# Reshaping a nanobody against a MarR-type protein

The target is an HTH marR-type domain-containing protein from Bacillota: MRFRRLNWLNWNGTGPKPSDVRVLFCIKNHEGDHAMGMKLSEISQCLHVSPPTMTQLIKDLEEKGLVRRTVDHSDRRIIRIRLTAHGEKTVQQARETVAEAFQGLVDFLGEEKSRLFSSLLSEVVEFYTEHQTQLEREDH

We start from this nanobody: QVQLVESGGGLVRTGGSLRLSCAASGSVFNLPDFKWYRQAPGLQREWIATIRFDGRISYASSVEGRFTGSRENEETVYLYLNNLEPEDTAVYYCEVLGMFLPRSYWGQGTQVTVSS

Here is the predicted structure of the unmutated complex.
């Protein structure tokens, strides 16, 4: 069975958009760090998205019932974003879908090749992250 | 099946240092984040550090400047605890997570005890 046939239909029509999932993952992965929810600025930095674009993305997710805005108790100008129960379920389902797709690739390639692929991909990510960080410091 | 093992805890005097390690096994890990937590007796678990898949590291304000994280590879991270104080006494836990894992996974913890 080709990898493309297994579950990619969920990405094209019946599930949340990839951009929605990226935001939800960011919020979920930082829940330990931010018990009261993440500030919009923190999410913008996590995803490298401008504040106006992040505001629109959060508005869309709120309309879908996936996140909830709250005002920070100590500073009313600060907006904090938390997952709703529906958002939590959506993140869990998306995570399971992505994990299943990755496991399918591992099953196809075999463990040895998959570990090599993952190691190389991590090196590529680190290379671009280091270059992006260096460029940002030098440009400022 | 993912297994995480924390190690490196122990008894140390105030001002001492320890190195904790977290080793994950049982899966092919792709772009994982690792998080360190601690839990003192009778208190809630407290987040202390995140070591991201891209090498970036963030810290809770309570430990910033004293604790340093590092990543060895996709499966192993460290936490260096310096200038330890009695209030740092806790069980230290590691969590691994990421979009390519079906859920987050936790270790059993390693005890750190700081004597005066």
């Amino acid at each position: 069975m080709r990898f493309r046939r297994l579950n990619w239909l969920n990405w094209n029509g019946t599930g949340p958009k990839p951009s929605d999932v990226r935001v939800l993952f960011c919020i979920k992965n930082h829940e330990g760090d931010h018990a009261m929810g993440m500030k919009l600025s923190e999410i913008s930095q996590c995803l490298h998205v401008s504040p106006p674009t992040m505001t629109q993305l959060i508005k869309d997710l709120e309309e879908k019932g996936l996140v909830r805005r709250t005002v920070d108790h100590s500073d009313r100008r600060i907006i904090r974003i938390r997952l709703t129960a529906h958002g939590e379920k959506t993140v869990q389902q998306a995570r399971e879908t992505v994990a299943e797709a990755f496991q399918g690739l591992v099953d196809f390639l075999g463990e040895e090749k998959s570990r090599l692929f993952s190691s190389l991909l991590s090196e590529v990510v680190e290379f671009y992250t280091e270059h992006q960080t260096q460029l940002e410091r030098e440009d400022h | 099946q993912v297994q995480l093992v924390e190690s490196g805890g122990g008894l140390v005097r105030t001002g001492g240092s320890l190195r904790l390690s977290c080793a994950a096994s049982g899966s092919v890990f792709n772009l994982p984040d690792f998080k360190w937590y601690r839990q003192a007796p009778g208190l809630q678990r407290e987040w202390i550090a995140t070591i991201r898949f891209d090498g970036r590291i963030s810290y809770a304000s309570s430990v910033e400047g004293r604790f340093t994280g590092s990543r060895e590879n996709e499966e192993t991270v460290y936490l260096y605890l310096n200038n330890l104080e009695p209030e740092d006494t806790a069980v230290y836990y590691c969590e691994v997570l990421g979009m390519f894992l079906p859920r987050s996974y936790w270790g059993q913890g390693t005890q750190v005890t700081v004597s005066s």

Numbering runs sequentially along each chain, with no antibody scheme. The structures come from models, and every effect on binding is predicted by scoring them, not measured.

The site is almost entirely helical. The nanobody's CDR1 lies against a largely hydrophobic patch around target F102, V106 and L121. CDR2 meets target V125 and T129, while CDR3 reaches target F25, N29 and the helix from Q92 to F102. Charged residues take part too: binder K35 pairs with target D33, and binder E75 with target R115.

In each round we alter the working design, the best so far, and compare the result with it.

## V28I+L101R+P102S

We begin with V28I+L101R+P102S, which is predicted to diminish binding sharply. Binder V28 nestles among target F102, V106, S114 and R115. In CDR3, L101 only grazes the target, while P102 rests on target A99 and hydrogen-bonds through its backbone to target Q92. The variant cannot be placed reliably, so we cannot say which substitution is responsible.

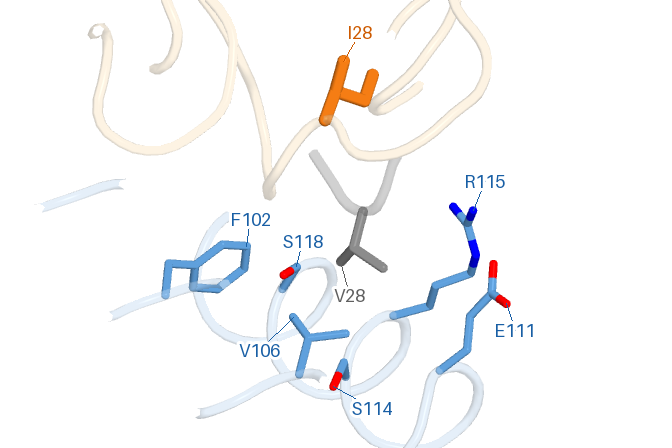
V28I overlaid on the earlier pose near target F102, V106 and R115, with the old side chain gray, the new one orange and target residues blue. Dashes in these pictures mark polar contacts in a single prediction; a bond that most other predictions lack is treated as absent in the text.

## S27Y+V28Y+L101W

The calculation strongly disfavors S27Y+V28Y+L101W. Binder S27 normally offers a backbone hydrogen bond to target R115, right beside V28. Large aromatic rings may crowd this area, but with no trustworthy pose that remains a guess.

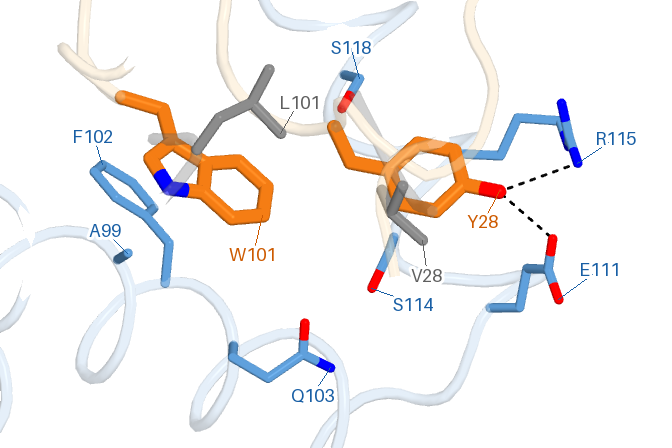
V28Y and L101W, with target residues including A99, F102 and R115.

## S104T

S104T gives a far poorer predicted binder. This CDR3 serine merely brushes target R95, and threonine adds just a methyl group, yet the model no longer settles on a pose. The contacts do not explain it.

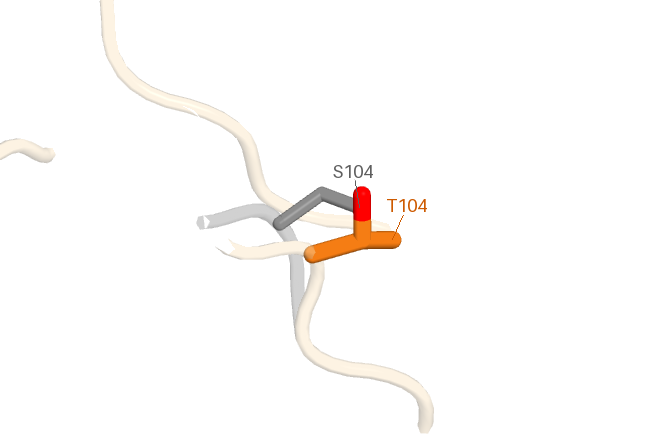
S104T overlaid on the earlier pose, with no target residue near enough to draw.

## N30L

N30L is predicted to boost binding greatly. In CDR1, the asparagine sits against target F102 and S118. Leucine keeps those neighbors and also reaches target F117 and L121. Think about the chemistry: a polar amide gains little beside aromatic rings, whereas leucine can bury nonpolar surface there. That is the likely source of the gain, and N30L joins the working design.

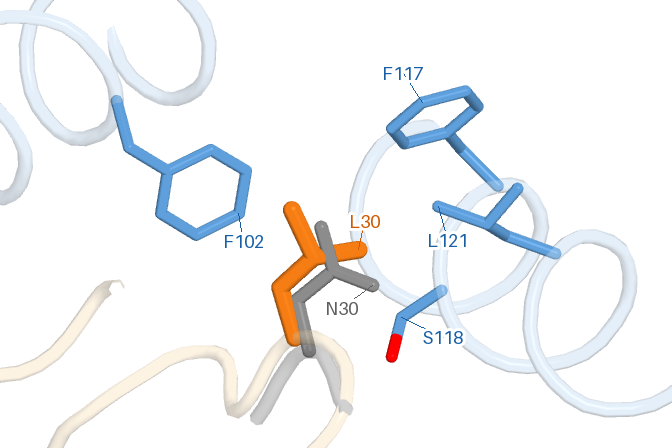
N30L among target F102, F117, S118 and L121.

## L101F

L101F is inferior by the score. In the working design, binder L101 now hydrogen-bonds to target R95 through its backbone, and phenylalanine does the same. The ring finds no new partner, though the contacts do not show why it should cost anything. We keep leucine.

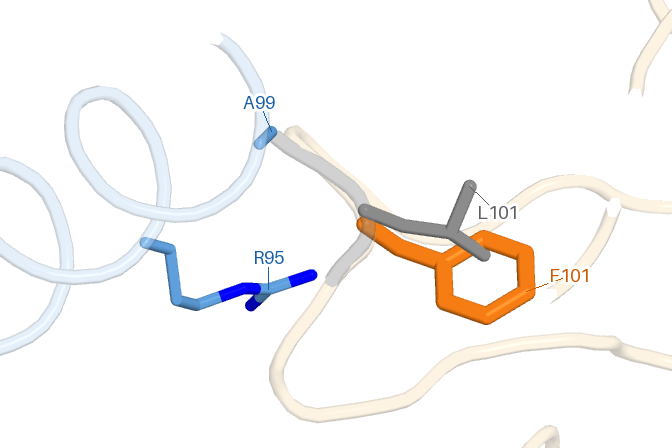
L101F beside target R95 and A99.

## T50H+M99Y+P102E

With T50H+M99Y+P102E we get a better predicted binder. In CDR2, histidine preserves threonine's hydrogen bond to target D33 and adds packing against target H30 and D33. In CDR3, tyrosine takes over methionine's contact with target F25, putting ring against ring. Glutamate retains the backbone bond to target Q92 but leans on target E96 instead of A99.

Elsewhere, binder R56 gains hydrogen bonds to the backbone of target Q45 and C46, while binder Y37 loses touch with target G32. The richer CDR2 contacts may account for the improvement, but we cannot credit any one substitution. All three carry forward.

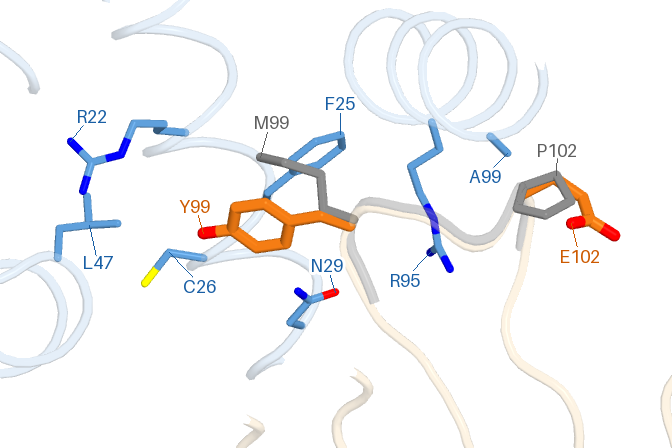
M99Y and P102E, with target residues including F25, N29, R95 and A99.

## L101I

L101I is predicted to be harmless, scoring about level with the working design. The backbone bond to target R95 gives way to glancing contact with target R95 and A99. Meanwhile binder Y99 picks up target V98, and binder F100 loses target F102. These shifts may roughly cancel, and leucine stays.

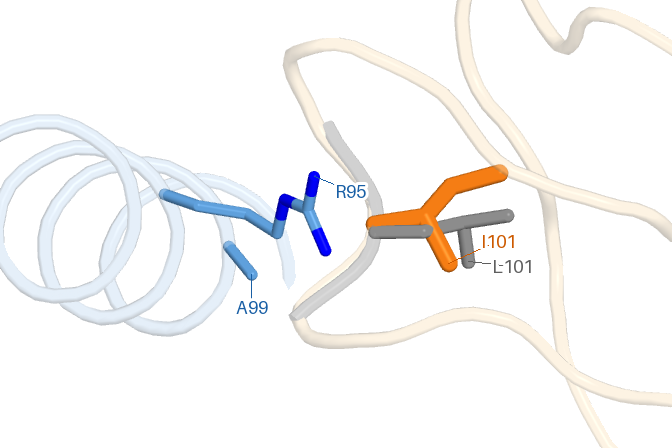
L101I next to target R95 and A99.

## L31F

L31F is predicted to be very harmful. Binder L31 lies against target L121, and with phenylalanine there is no convincing pose. Both side chains are hydrophobic, so size or shape probably matters here.

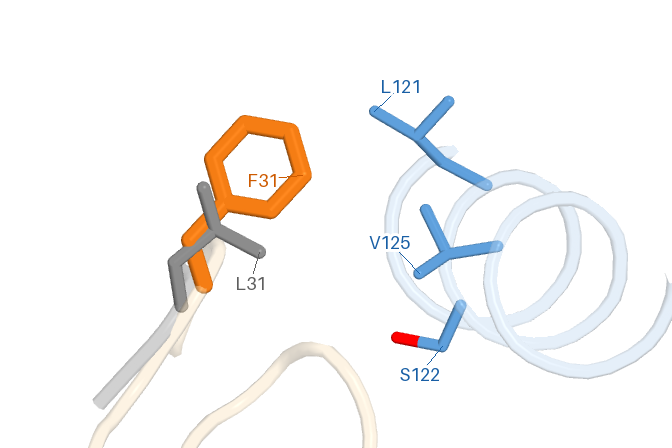
L31F near target L121, S122 and V125.

## S27Y+H50K+Y99E

By the score, S27Y+H50K+Y99E is far inferior. Binder Y27 only skims the surface. Binder K50 hydrogen-bonds to target H30 but gives up histidine's packing and its bond to target D33. Binder E99 still touches target F25, although a carboxylate is presumably a poor companion for that ring. Hydrogen bonds from binder R56 to target Q45 and C46 vanish too, as does the one from binder L101 to target R95. Any of these changes could contribute.

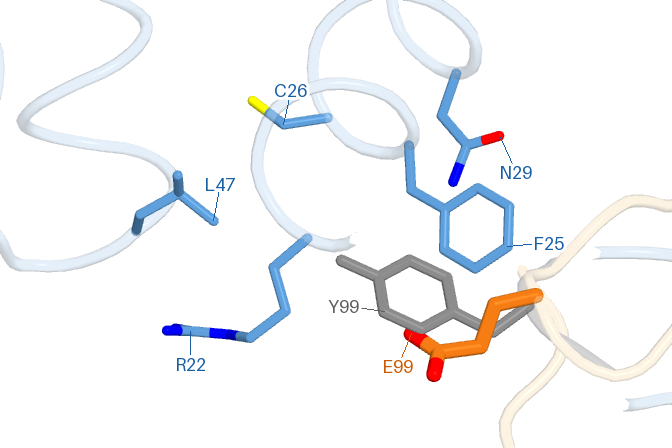
Y99E with target R22, F25, C26, N29 and L47.

## F29W+L31T+L97G

Predicted binding diminishes steeply with F29W+L31T+L97G. Beforehand, binder F29 bonds through its backbone to target S118, binder L31 meets target L121, and binder L97 rests on target N29. The variant has no dependable pose, but shrinking both leucines plausibly strips away useful packing.

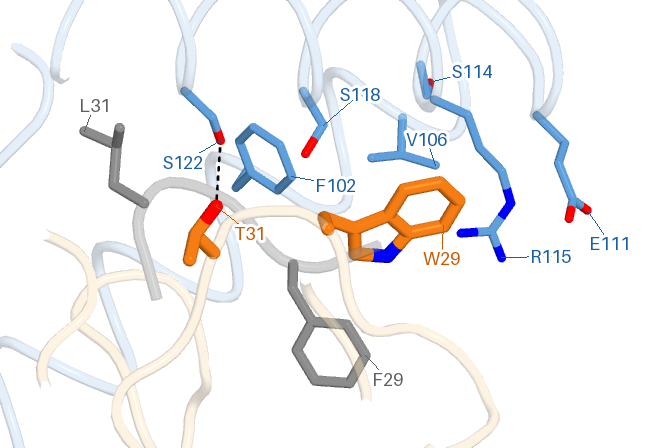
F29W and L31T, with target residues including F102, S118 and S122.

## S27A+L30M+S58G

S27A+L30M+S58G is heavily disfavored by the calculation. Yet look how modest the local changes are. Alanine makes a backbone bond to target R115, methionine touches the same residues as leucine, and glycine loses only a faint contact with target D33. Farther away, hydrogen bonds disappear between binder R56 and target C46, and between binder L101 and target R95. Those losses may matter, but they do not clearly explain so large a drop.

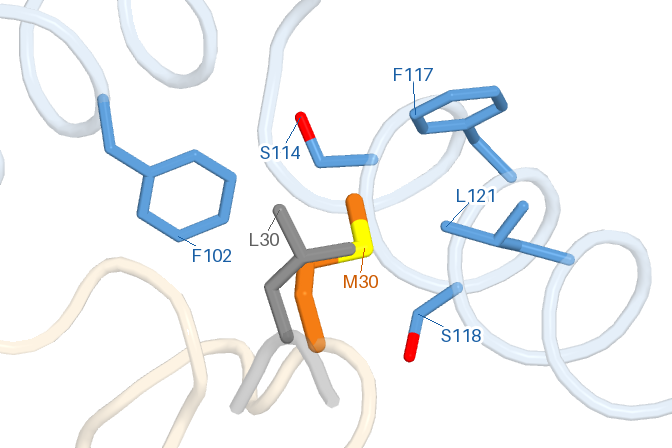
L30M among target F102, S114, F117, S118 and L121.

## H50T+D54F+R56E

H50T+D54F+R56E makes a much poorer predicted binder, with no reliable placement. All three positions are in CDR2, where H50 engages target H30 and D33, D54 touches target T129, and R56 bonds to the backbone of target Q45 and C46. Arginine can donate hydrogen bonds to backbone carbonyls and glutamate cannot, which offers one possible reason.

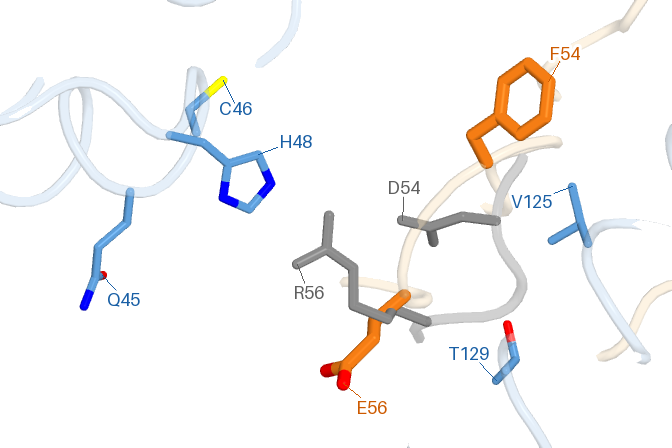
D54F and R56E, with target Q45, C46, H48, V125 and T129.

## F53L

On its own, F53L is predicted to diminish binding severely. Binder F53 covers target V125, and the leucine variant finds no credible pose. Perhaps the smaller side chain cannot replace the ring's broad, flat surface.

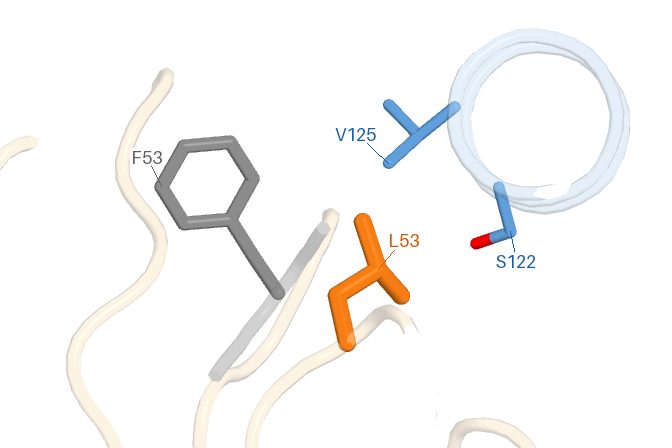
F53L beside target S122 and V125.

## H50T+R56E+Y99F

The calculation also strongly disfavors H50T+R56E+Y99F, and its pose is uncertain. Y99F removes only a hydroxyl from the ring facing target F25. The other substitutions again replace the binder's partners for target H30, D33, Q45 and C46. That recurring pair is a reasonable suspect, though neither member is tested alone.

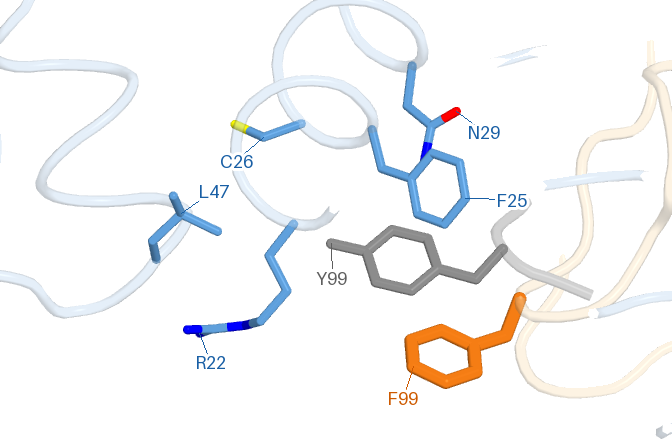
Y99F with target R22, F25, C26, N29 and L47.

## D54Y+S58K+L101P

D54Y+S58K+L101P is predicted to be highly harmful. Binder D54, against target T129, and binder S58, just within reach of target D33, both become bulkier. Proline constrains the CDR3 backbone where it bonds to target R95. Crowding or loop distortion could be at work, but we have no firm pose to decide between them.

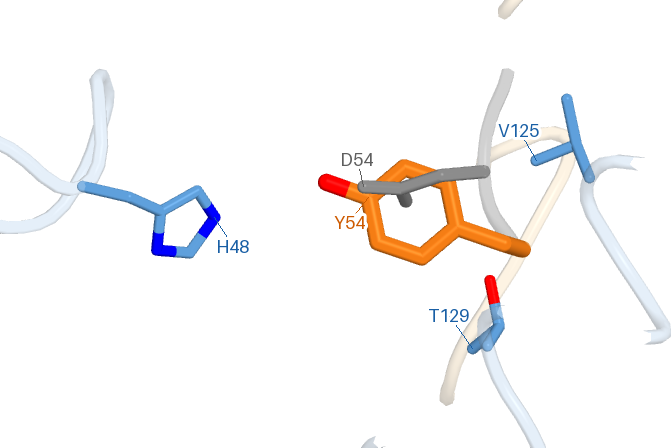
D54Y near target H48, V125 and T129.

## N30L+T50H+M99Y+P102E

The best design overall carries N30L+T50H+M99Y+P102E. It is far superior to the start by the score, and its interface is modelled with confidence.

Here is its sequence: QVQLVESGGGLVRTGGSLRLSCAASGSVFLLPDFKWYRQAPGLQREWIAHIRFDGRISYASSVEGRFTGSRENEETVYLYLNNLEPEDTAVYYCEVLGYFLERSYWGQGTQVTVSS

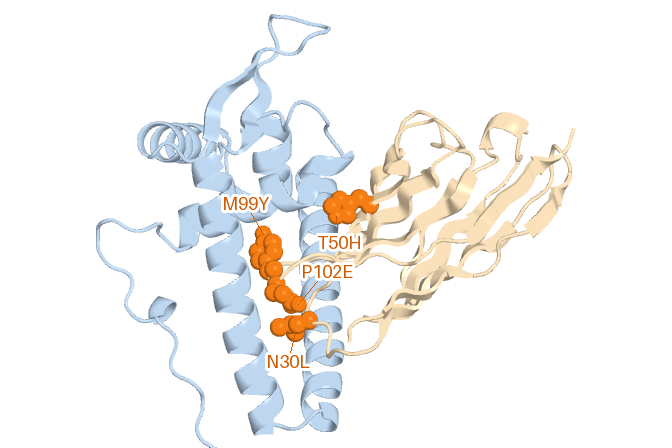
The whole final complex, with the target pale blue, the binder pale orange and the side chains that differ from the start as orange spheres.

So what does this target want? The predictions favor well-fitted aliphatic side chains in CDR1, with binder V28, L30 and L31 covering the patch around target F102, V106, F117 and L121. Leucine at binder position 30 is the clearest single gain.

They also favor aromatic rings: binder F53 on target V125, with Y99 on target F25 and F100 on target V98 and F102 in the best model. Its polar contacts include binder K35 and H50 with target D33, binder R56 with the backbone of target Q45 and C46, and the CDR3 backbone with target Q92 and R95. Framework R71 and E75 form salt bridges with target E126 and R115, respectively. Remember that binder H50, Y99 and E102 earn their place only as a group.

The predictions argue against phenylalanine at binder position 31 or 101, leucine at 53 and threonine at 104. More tentatively, because those substitutions come in combinations, they disfavor extra bulk at 28 and negative charge at 56 or 99. What they favor is nonpolar surface of a matching shape, with the surrounding hydrogen bonds kept intact.